# Reshaping a minibinder against TsaE

The surface of TsaE covered by the binder comprised a β-strand and its neighbouring loops and helices, mixing hydrophobic side chains with acidic ones. TsaE, here from Pseudomonadota, is a tRNA threonylcarbamoyladenosine biosynthesis protein. All structures and binding outcomes below were computed, with no experimental measurement behind them.

Target sequence: MLLPDIDATRDLAASLAPLARRGDVIGLVGPLGAGKTTFARSFIGALGGTDLVPSPTWSLVEQHATGAGDVWHFDLHRLERADDVWELGLEDALADGITLIEWPEIVERLLPPARLTLRLDHAGTGRTVTLEPGATWGSRLQEVARDG

Starting 79-residue binder: RRPDKLSFAFPDPDTGRYLRVKARRLPDGSFDFAVRYRGRVIASARIPPGSSRPEGIEGDEVSLEAMERIAAYVALRLA

Structure prediction before any mutation:
């Protein structure tokens, strides 16, 4: 799917956010500048998250209160050891949160197979996205496509 | 509306550990925060109203410099 501009990325995030449930995981895969952080922030905003202050470069996780519950935003780009993710609170996130993970590859074996993966890439001045739904996401995504 | 709670990870330069910090705004306009490692609270402090510096530090596993950096970030985010 083509995302011609940043507003298309924001619109995708806004269409997916209402589908999220506690315990869900969304992995965000792609190179630097592919729109992962834009998607994550727009997703959180669509759920009523209000944190507008940029995270410091050294923090790998922040937790946002929303109307749908706590949203955990991980950016694992700087993570050197997979097991350190437990110190960041991944167990709590998986138990009862909605989890957004940028750069999930280092911890992929620790994530539920029923997760959604968004694969973003550059496409000229825009982006492409491929949605890779796990077991519980297929029917939810059909609802968005039917309504859209 | 400003958030009244904040949760983040702090990479402790003294130990190489990732410390989980939970902070909140109190009714009097101050903040407090607790620093956790592997589920255990290892330090805590308050930040007086209008301040970015920690006071009433409890626990000795986190250096004063690290507690000051944590407090400054908490004040920035919750102010």
């Amino acid at each position: 799917m083509l995302l011609p501009d940043i507003d298309a990325t924001r619109d995708l995030a806004a269409s997916l956010a209402p589908l999220a449930r506690r315990g869900d995981v969304i992995g965000l895969v792609g190179p630097l500048g592919a729109g992962k952080t834009t998607f994550a922030r727009s997703f959180i905003g669509a759920l009523g998250g209000t944190d507008l202050v940029p995270s410091p470069t050294w923090s790998l996780v922040e937790q946002h209160a929303t109307g749908a519950g706590d949203v955990w935003h991980f950016d694992l780009h700087r993570l050197e050891r997979a097991d350190d993710v437990w110190e960041l609170g991944l167990e709590d996130a998986l138990a009862d949160g909605i989890t957004l993970i940028e750069w999930p590859e280092i911890v992929e074996r620790l994530l539920p197979p029923a997760r959604l993966t968004l694969r973003l890439d550059h496409a000229g001045t825009g982006r492409t996205v491929t949605l890779e739904p796990g077991a519980t996401w297929g029917s939810r995504l059909q609802e968005v496509a039917r309504d859209g | 509306r400003r958030p009244d709670k904040l949760s983040f990870a702090f990479p402790d330069p003294d130990t190489g550990r990732y410390l989980r910090v939970k902070a909140r705004r109190l009714p009097d306009g101050s903040f407090d925060f607790a620093v956790r490692y592997r589920g255990r609270v290892i330090a805590s402090a308050r930040i007086p109203p209008g301040s970015s510096r920690p006071e009433g530090i409890e626990g000795d596993e986190v250096s004063l410099e690290a507690m000051e950096r944590i407090a400054a970030y908490v004040a920035l985010r919750l102010a």

Each candidate was made from, and compared with, the best design so far: the incumbent.

## 1. Arg1His/Arg17Gln/Arg20Ala

Three binder arginines were replaced, one in a loop and two on the second strand. The starting design had no reliable pose, so their contacts were unknown. The changes were predicted to make it bind worse. This candidate could not be placed confidently either, leaving no structural explanation, and the starting design stayed.

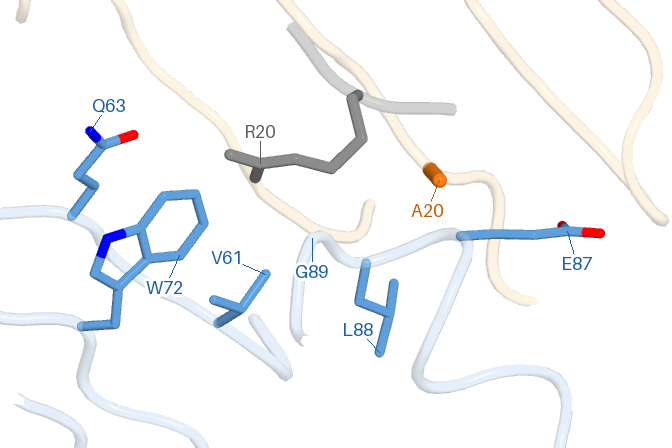
Arg20Ala near target Trp72, Glu87 and Leu88, with the old side chain gray, the new one orange and target residues blue. Only one of the repeated predictions is pictured each time, with dashes for its possible hydrogen bonds; the text counts only contacts that most of the models share.

## 2. Pro11Lys/Arg77Asn

Binder Pro11 lay on the first strand and Arg77 on the helix, neither with assignable contacts. With these changes, the predicted result was a large improvement in binding, and this became the incumbent. A confident pose emerged: Lys11 formed a salt bridge with target Glu80, while Asn77 packed against target Leu52 and Val53 and hydrogen-bonded to the Val53 backbone. Removing proline may also have regularized the strand, but the contributions could not be separated.

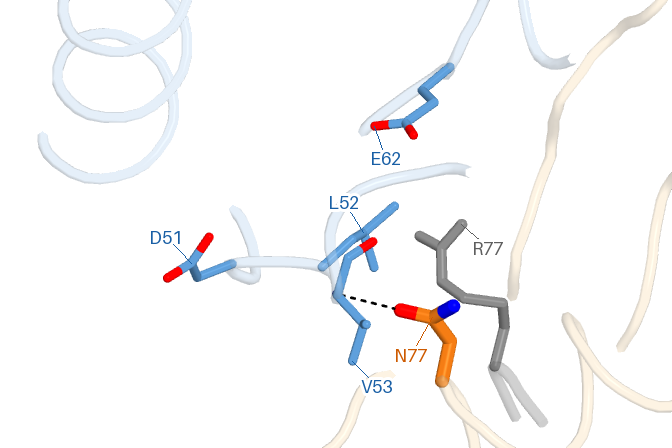
Arg77Asn beside target Leu52 and Val53.

## 3. Phe10Ser

On the binder's first strand, Phe10 rested against target Trp58. With serine there, binding was expected to decrease, and the incumbent stood. Ser10 still touched Trp58 and hydrogen-bonded to its backbone, but binder Tyr18 lost its hydrogen bond to target Asp84. A small polar group was probably a poor substitute for a ring against the indole.

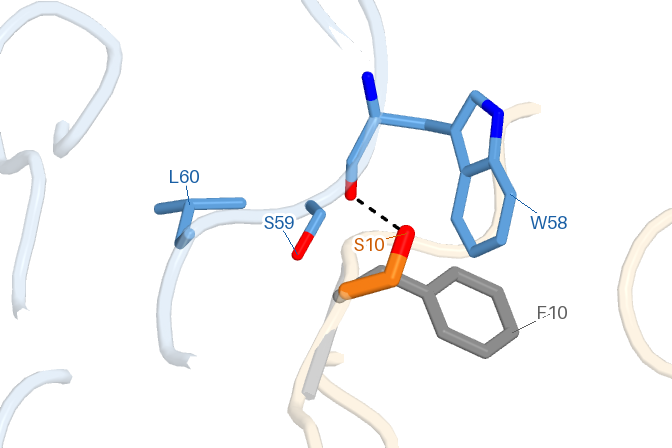
Phe10Ser beside target Trp58 and Ser59.

## 4. Phe10Leu/Tyr73Arg

Binder Phe10 and the helix residue Tyr73 both contacted target Trp58; Tyr73 also touched target Ser55 and hydrogen-bonded to Glu62. The pair of changes weakened predicted binding and was dropped. Arg73 made a salt bridge to Glu62 and a hydrogen bond to target Ser59, but left Trp58, as did binder Phe8. Although Leu10 kept contact, reduced coverage of the tryptophan plausibly outweighed the polar gains.

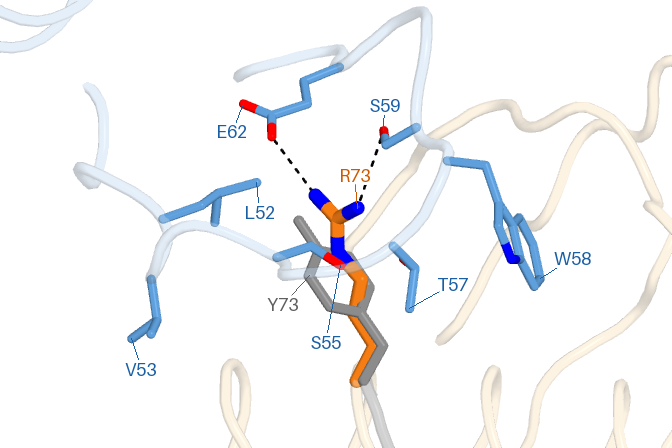
Tyr73Arg among target Ser55, Trp58, Ser59 and Glu62.

## 5. Ala9Ser/Tyr18Glu

Binder Ala9 paired through its backbone with target Leu60 and Val61. Tyr18, on the second strand, lay against target Leu79, Asp84 and Leu88, hydrogen-bonding to Asp84. The modelled result was a large loss of binding, so neither change was kept. No confident pose remained. Placing a carboxylate beside Asp84 was a likely cause, though the serine may have contributed.

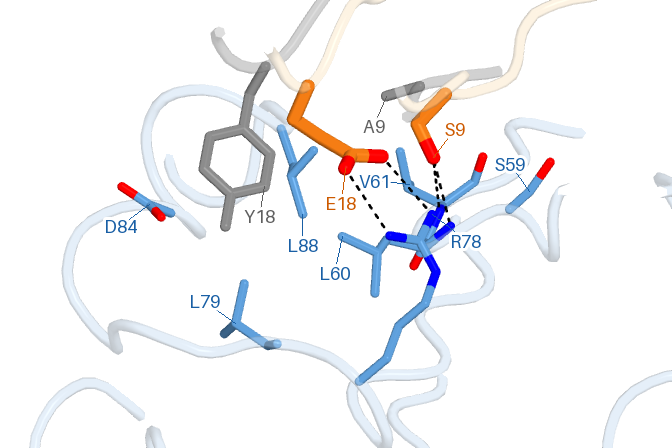
Ala9Ser/Tyr18Glu near target Leu60, Val61, Asp84 and Leu88.

## 6. Arg20Lys

Arg20 reached from the binder's second strand to form a salt bridge with target Asp92. For the lysine variant, binding was expected to fall, and arginine was retained. Lys20 lost the bridge and only grazed target Glu87, Leu88 and Gly89. Charge alone seemed insufficient without arginine's reach and broad guanidinium group.

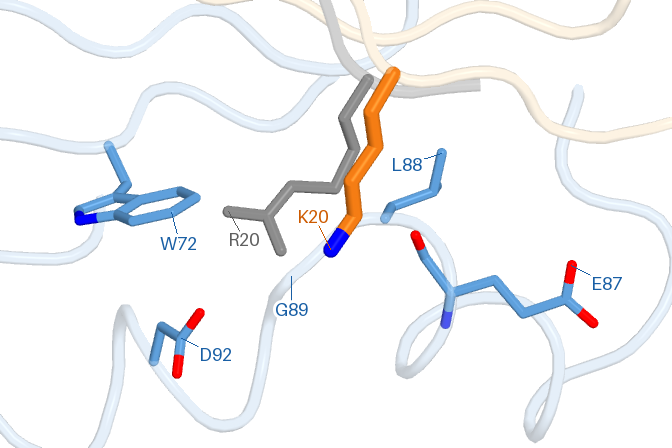
Arg20Lys near target Glu87, Leu88 and Asp92.

## 7. Arg1Asn/Tyr18Arg

Binder Arg1 brushed target Thr50, while Tyr18 occupied the patch formed by target Leu79, Asp84 and Leu88. These changes made the binder a far worse partner in the prediction, and were discarded. The pose again became uncertain. Arginine might have complemented Asp84, so the result suggested a need for the ring, although Arg1Asn was not tested separately.

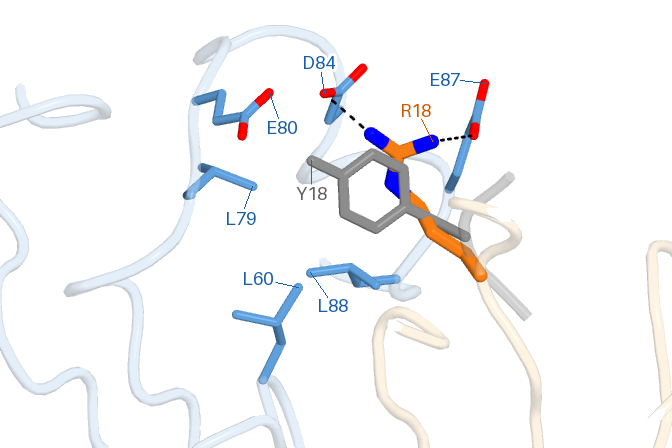
Tyr18Arg near target Leu79, Asp84 and Leu88.

## 8. Leu6Phe/Ser7Gly/Tyr73His

Binder Leu6 touched target Leu52, Ser7 paired backbones with target Gln63, and Tyr73 contacted target Ser55, Trp58 and Glu62. Together the changes brought a large predicted gain in binding, giving a new incumbent.

Phe6 now lay on target Glu62 and His64, Gly7 preserved the pairing, and His73 packed against target Pro56 and Trp58 while keeping the Glu62 hydrogen bond. Binder Lys5 gained contact with target Ala65 and a salt bridge to Asp70. The strand appeared better seated, though no single change could be credited.

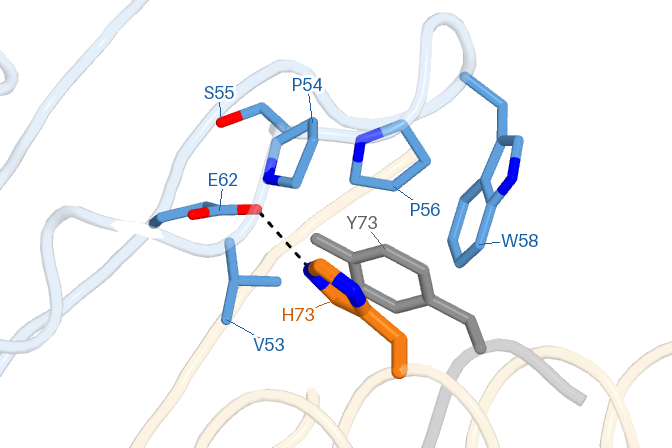
Tyr73His beside target Pro56, Trp58 and Glu62.

## 9. Phe6Met/Arg20Leu

Binder Phe6 covered target Glu62 and His64; Arg20 crossed target Leu88 and Gly89 and bridged to Asp92. Binding of this variant was expected to drop sharply, and the incumbent remained. Met6 turned to target Leu52, and Leu20 made only marginal contact. Binder Lys22 picked up Asp92, but apparently could not compensate for those losses and the broken hydrogen bond between binder Tyr18 and target Asp84.

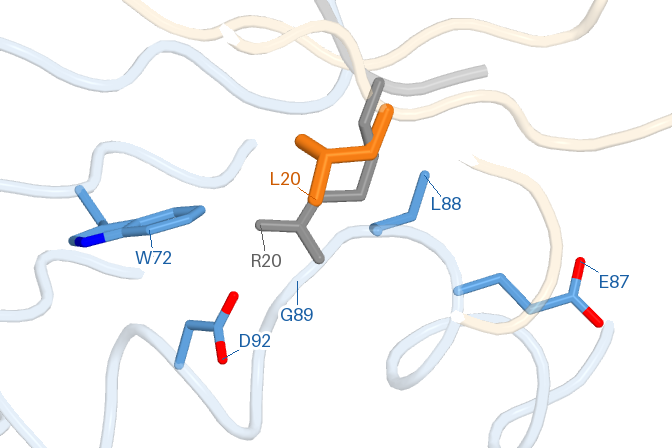
Arg20Leu near target Leu88, Gly89 and Asp92.

## 10. Gly7Gln/Phe10Leu/His73Tyr

Binder Gly7 paired with target Gln63, Phe10 touched target Trp58, and His73 contacted target Pro56, Trp58 and Glu62. The three changes were predicted to make binding much worse and were not adopted. Gln7 and Tyr73 added local contacts, and Leu10 stayed on Trp58. However, binder Lys5 released target Ala65 and Asp70, and Phe6 left target His64, suggesting that the start of the strand had been unseated.

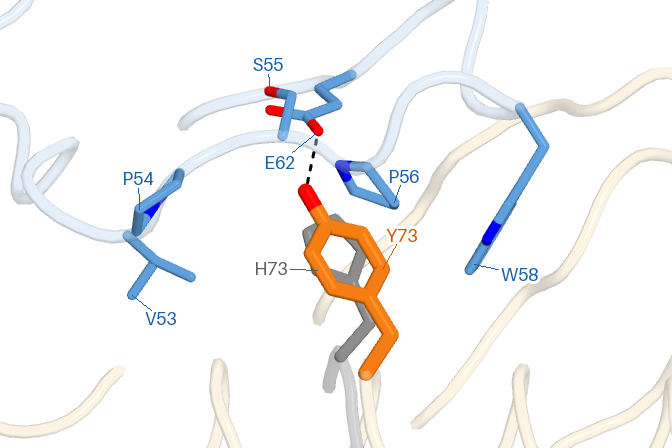
His73Tyr beside target Ser55, Pro56, Trp58 and Glu62.

## 11. Phe6His/Tyr18Glu

Binder Phe6 lay on target Glu62 and His64, and Tyr18 on target Asp84, Glu87 and Leu88, hydrogen-bonding to Asp84. The computed result was a severe loss of binding, leaving the incumbent in place. His6 retained His64 and added hydrogen bonds, but Glu18 brought its negative charge close to Asp84. Repulsion was the likelier culprit, consistent with candidate 5.

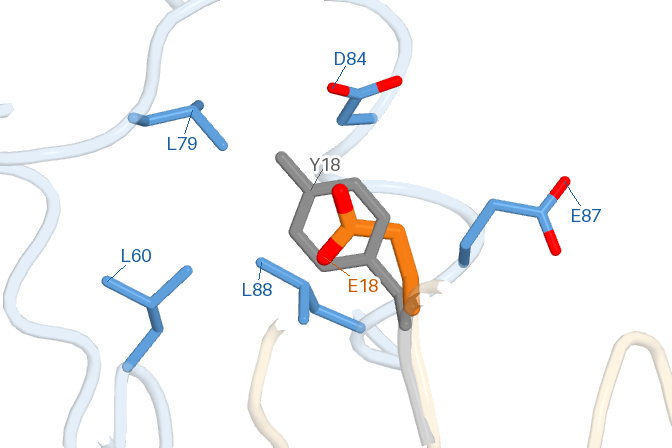
Tyr18Glu near target Asp84, Glu87 and Leu88.

## 12. Arg38Tyr

From a binder loop, Arg38 packed against target Glu87 and formed a salt bridge with it. With tyrosine, binding was expected to decline, and the change was dropped. Tyr38 kept the packing without the bridge, which pointed to charge as the useful feature here.

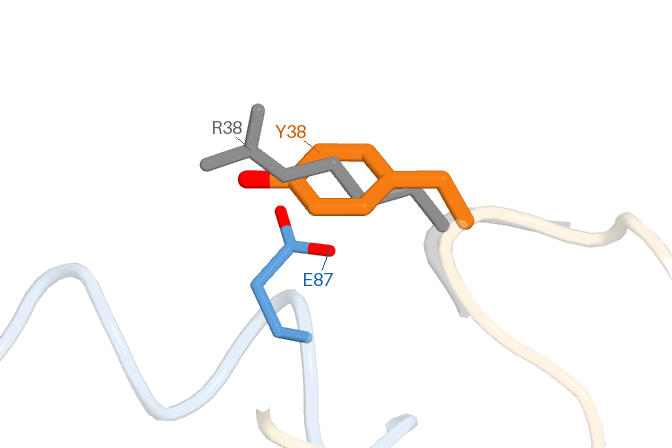
Arg38Tyr beside target Glu87.

## 13. Phe8Trp/Phe10Leu/Leu76Met

Binder Phe8 touched target Trp58 and Glu62, Phe10 touched Trp58, and Leu76 on the helix skimmed target Val53. This combination greatly weakened predicted binding and was set aside. Met76 packed on Val53 and Leu10 kept Trp58, but Trp8 held only Glu62. Binder Phe6 left target Glu62 and His64, and Lys5 lost target Asp70. The bulkier Trp8 may have displaced the strand, though it was not tested alone.

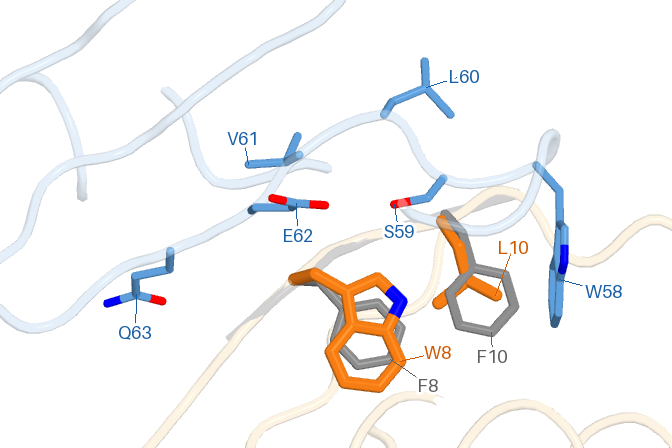
Phe8Trp/Phe10Leu near target Trp58 and Glu62.

## 14. Ala9Trp

Besides pairing with the target strand, binder Ala9 nestled against target Val61 and Leu88. With tryptophan, the modelled result was a large loss of binding, so alanine stayed. Trp9 reached target Trp72 and Gly89 as well, but binder Arg20 lost target Leu88, Gly89 and Asp92. The indole probably took space that the arginine needed.

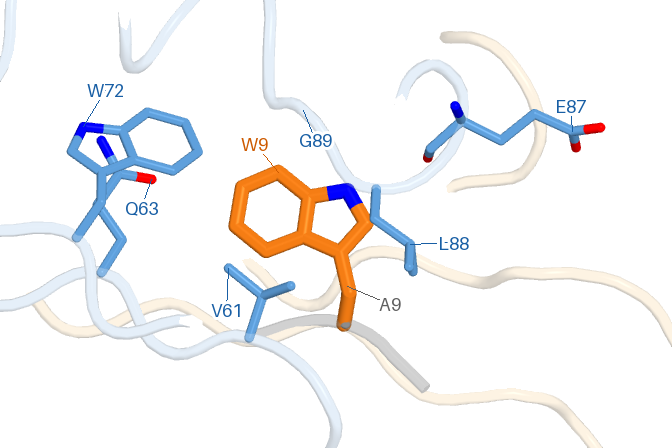
Ala9Trp among target Val61, Trp72, Leu88 and Gly89.

## 15. Pro3Arg/Phe10Leu/His73Tyr

Binder Pro3, in a loop, lightly touched target Gly48, Thr50 and Ala65; Phe10 and His73 both contacted target Trp58. Binding was expected to decrease greatly, and the incumbent held. Arg3 hydrogen-bonded to Thr50, and Leu10 and Tyr73 preserved their predecessors' contacts. Yet binder Lys5 and Phe6 suffered the same losses as in candidate 10, implicating the shared Phe10Leu/His73Tyr without distinguishing between the two.

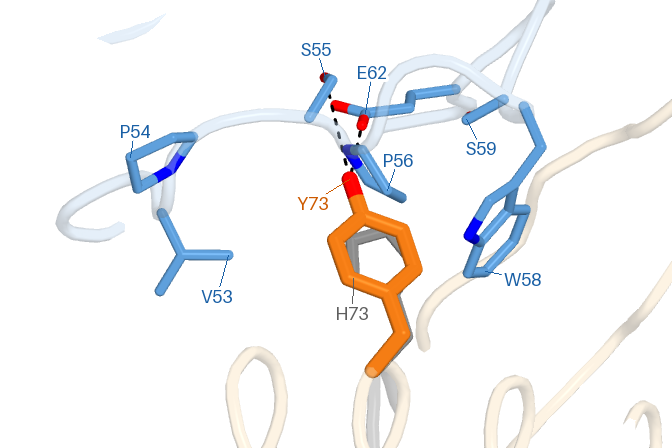
His73Tyr near target Pro56, Trp58 and Glu62.

## 16. Phe8Val

On the binder's first strand, Phe8 spanned target Trp58 and Glu62. Valine was predicted to make it bind better, and the change was kept. Val8 retained only Trp58, while binder Arg69 gained contact with that tryptophan and Tyr18 with target Leu60. A compact, β-branched side chain may have suited the strand and let its neighbours settle closer.

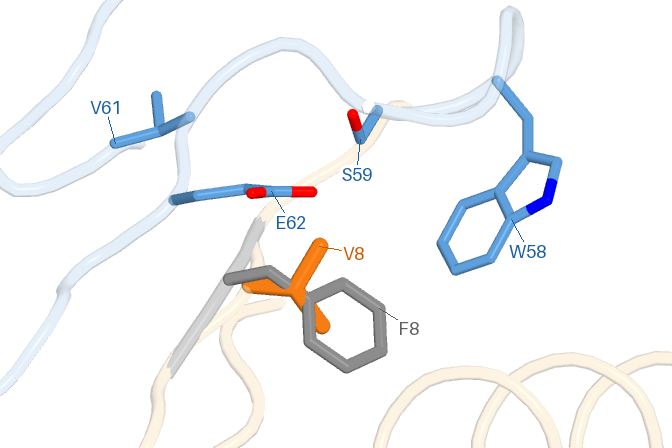
Phe8Val beside target Trp58 and Glu62.

## What TsaE wants from a binder

Candidate 16 was the best overall, with a confident interface and far better predicted binding than the start. It carried Leu6Phe/Ser7Gly/Phe8Val/Pro11Lys/Tyr73His/Arg77Asn.

Final binder: RRPDKFGVAFKDPDTGRYLRVKARRLPDGSFDFAVRYRGRVIASARIPPGSSRPEGIEGDEVSLEAMERIAAHVALNLA

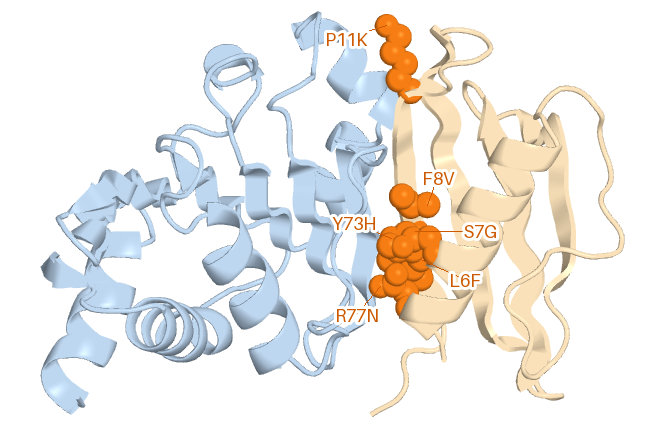
The final complex, with the target pale blue, the binder pale orange and side chains differing from the start as orange spheres.

The predictions favored a binder strand paired through Gly7 and Ala9 with target Leu60, Val61 and Gln63, with compact side chains at binder positions 8 and 9. They favored Phe6 against target Glu62 and His64, and a cluster of Val8, Phe10, Arg69 and His73 around target Trp58. Binder Tyr18 supplied a ring for target Leu60, Leu79 and Leu88 and a hydrogen bond for Asp84, while Leu76 and Asn77 covered target Val53.

The target's acids were best met by positive charges: binder Lys5 with Asp70, Lys11 with Glu80, Arg20 with Asp92 and Arg38 with Glu87. Support for the two arginines came from single changes, whereas Lys11, Phe6, Gly7, His73 and Asn77 arrived only in combinations.

The predictions argued against charged residues at binder position 18, serine at 10, shorter replacements for Arg20, and bulk at 8 or 9. Extra local contacts were a poor trade when they came with the loss of neighbouring salt bridges or packing.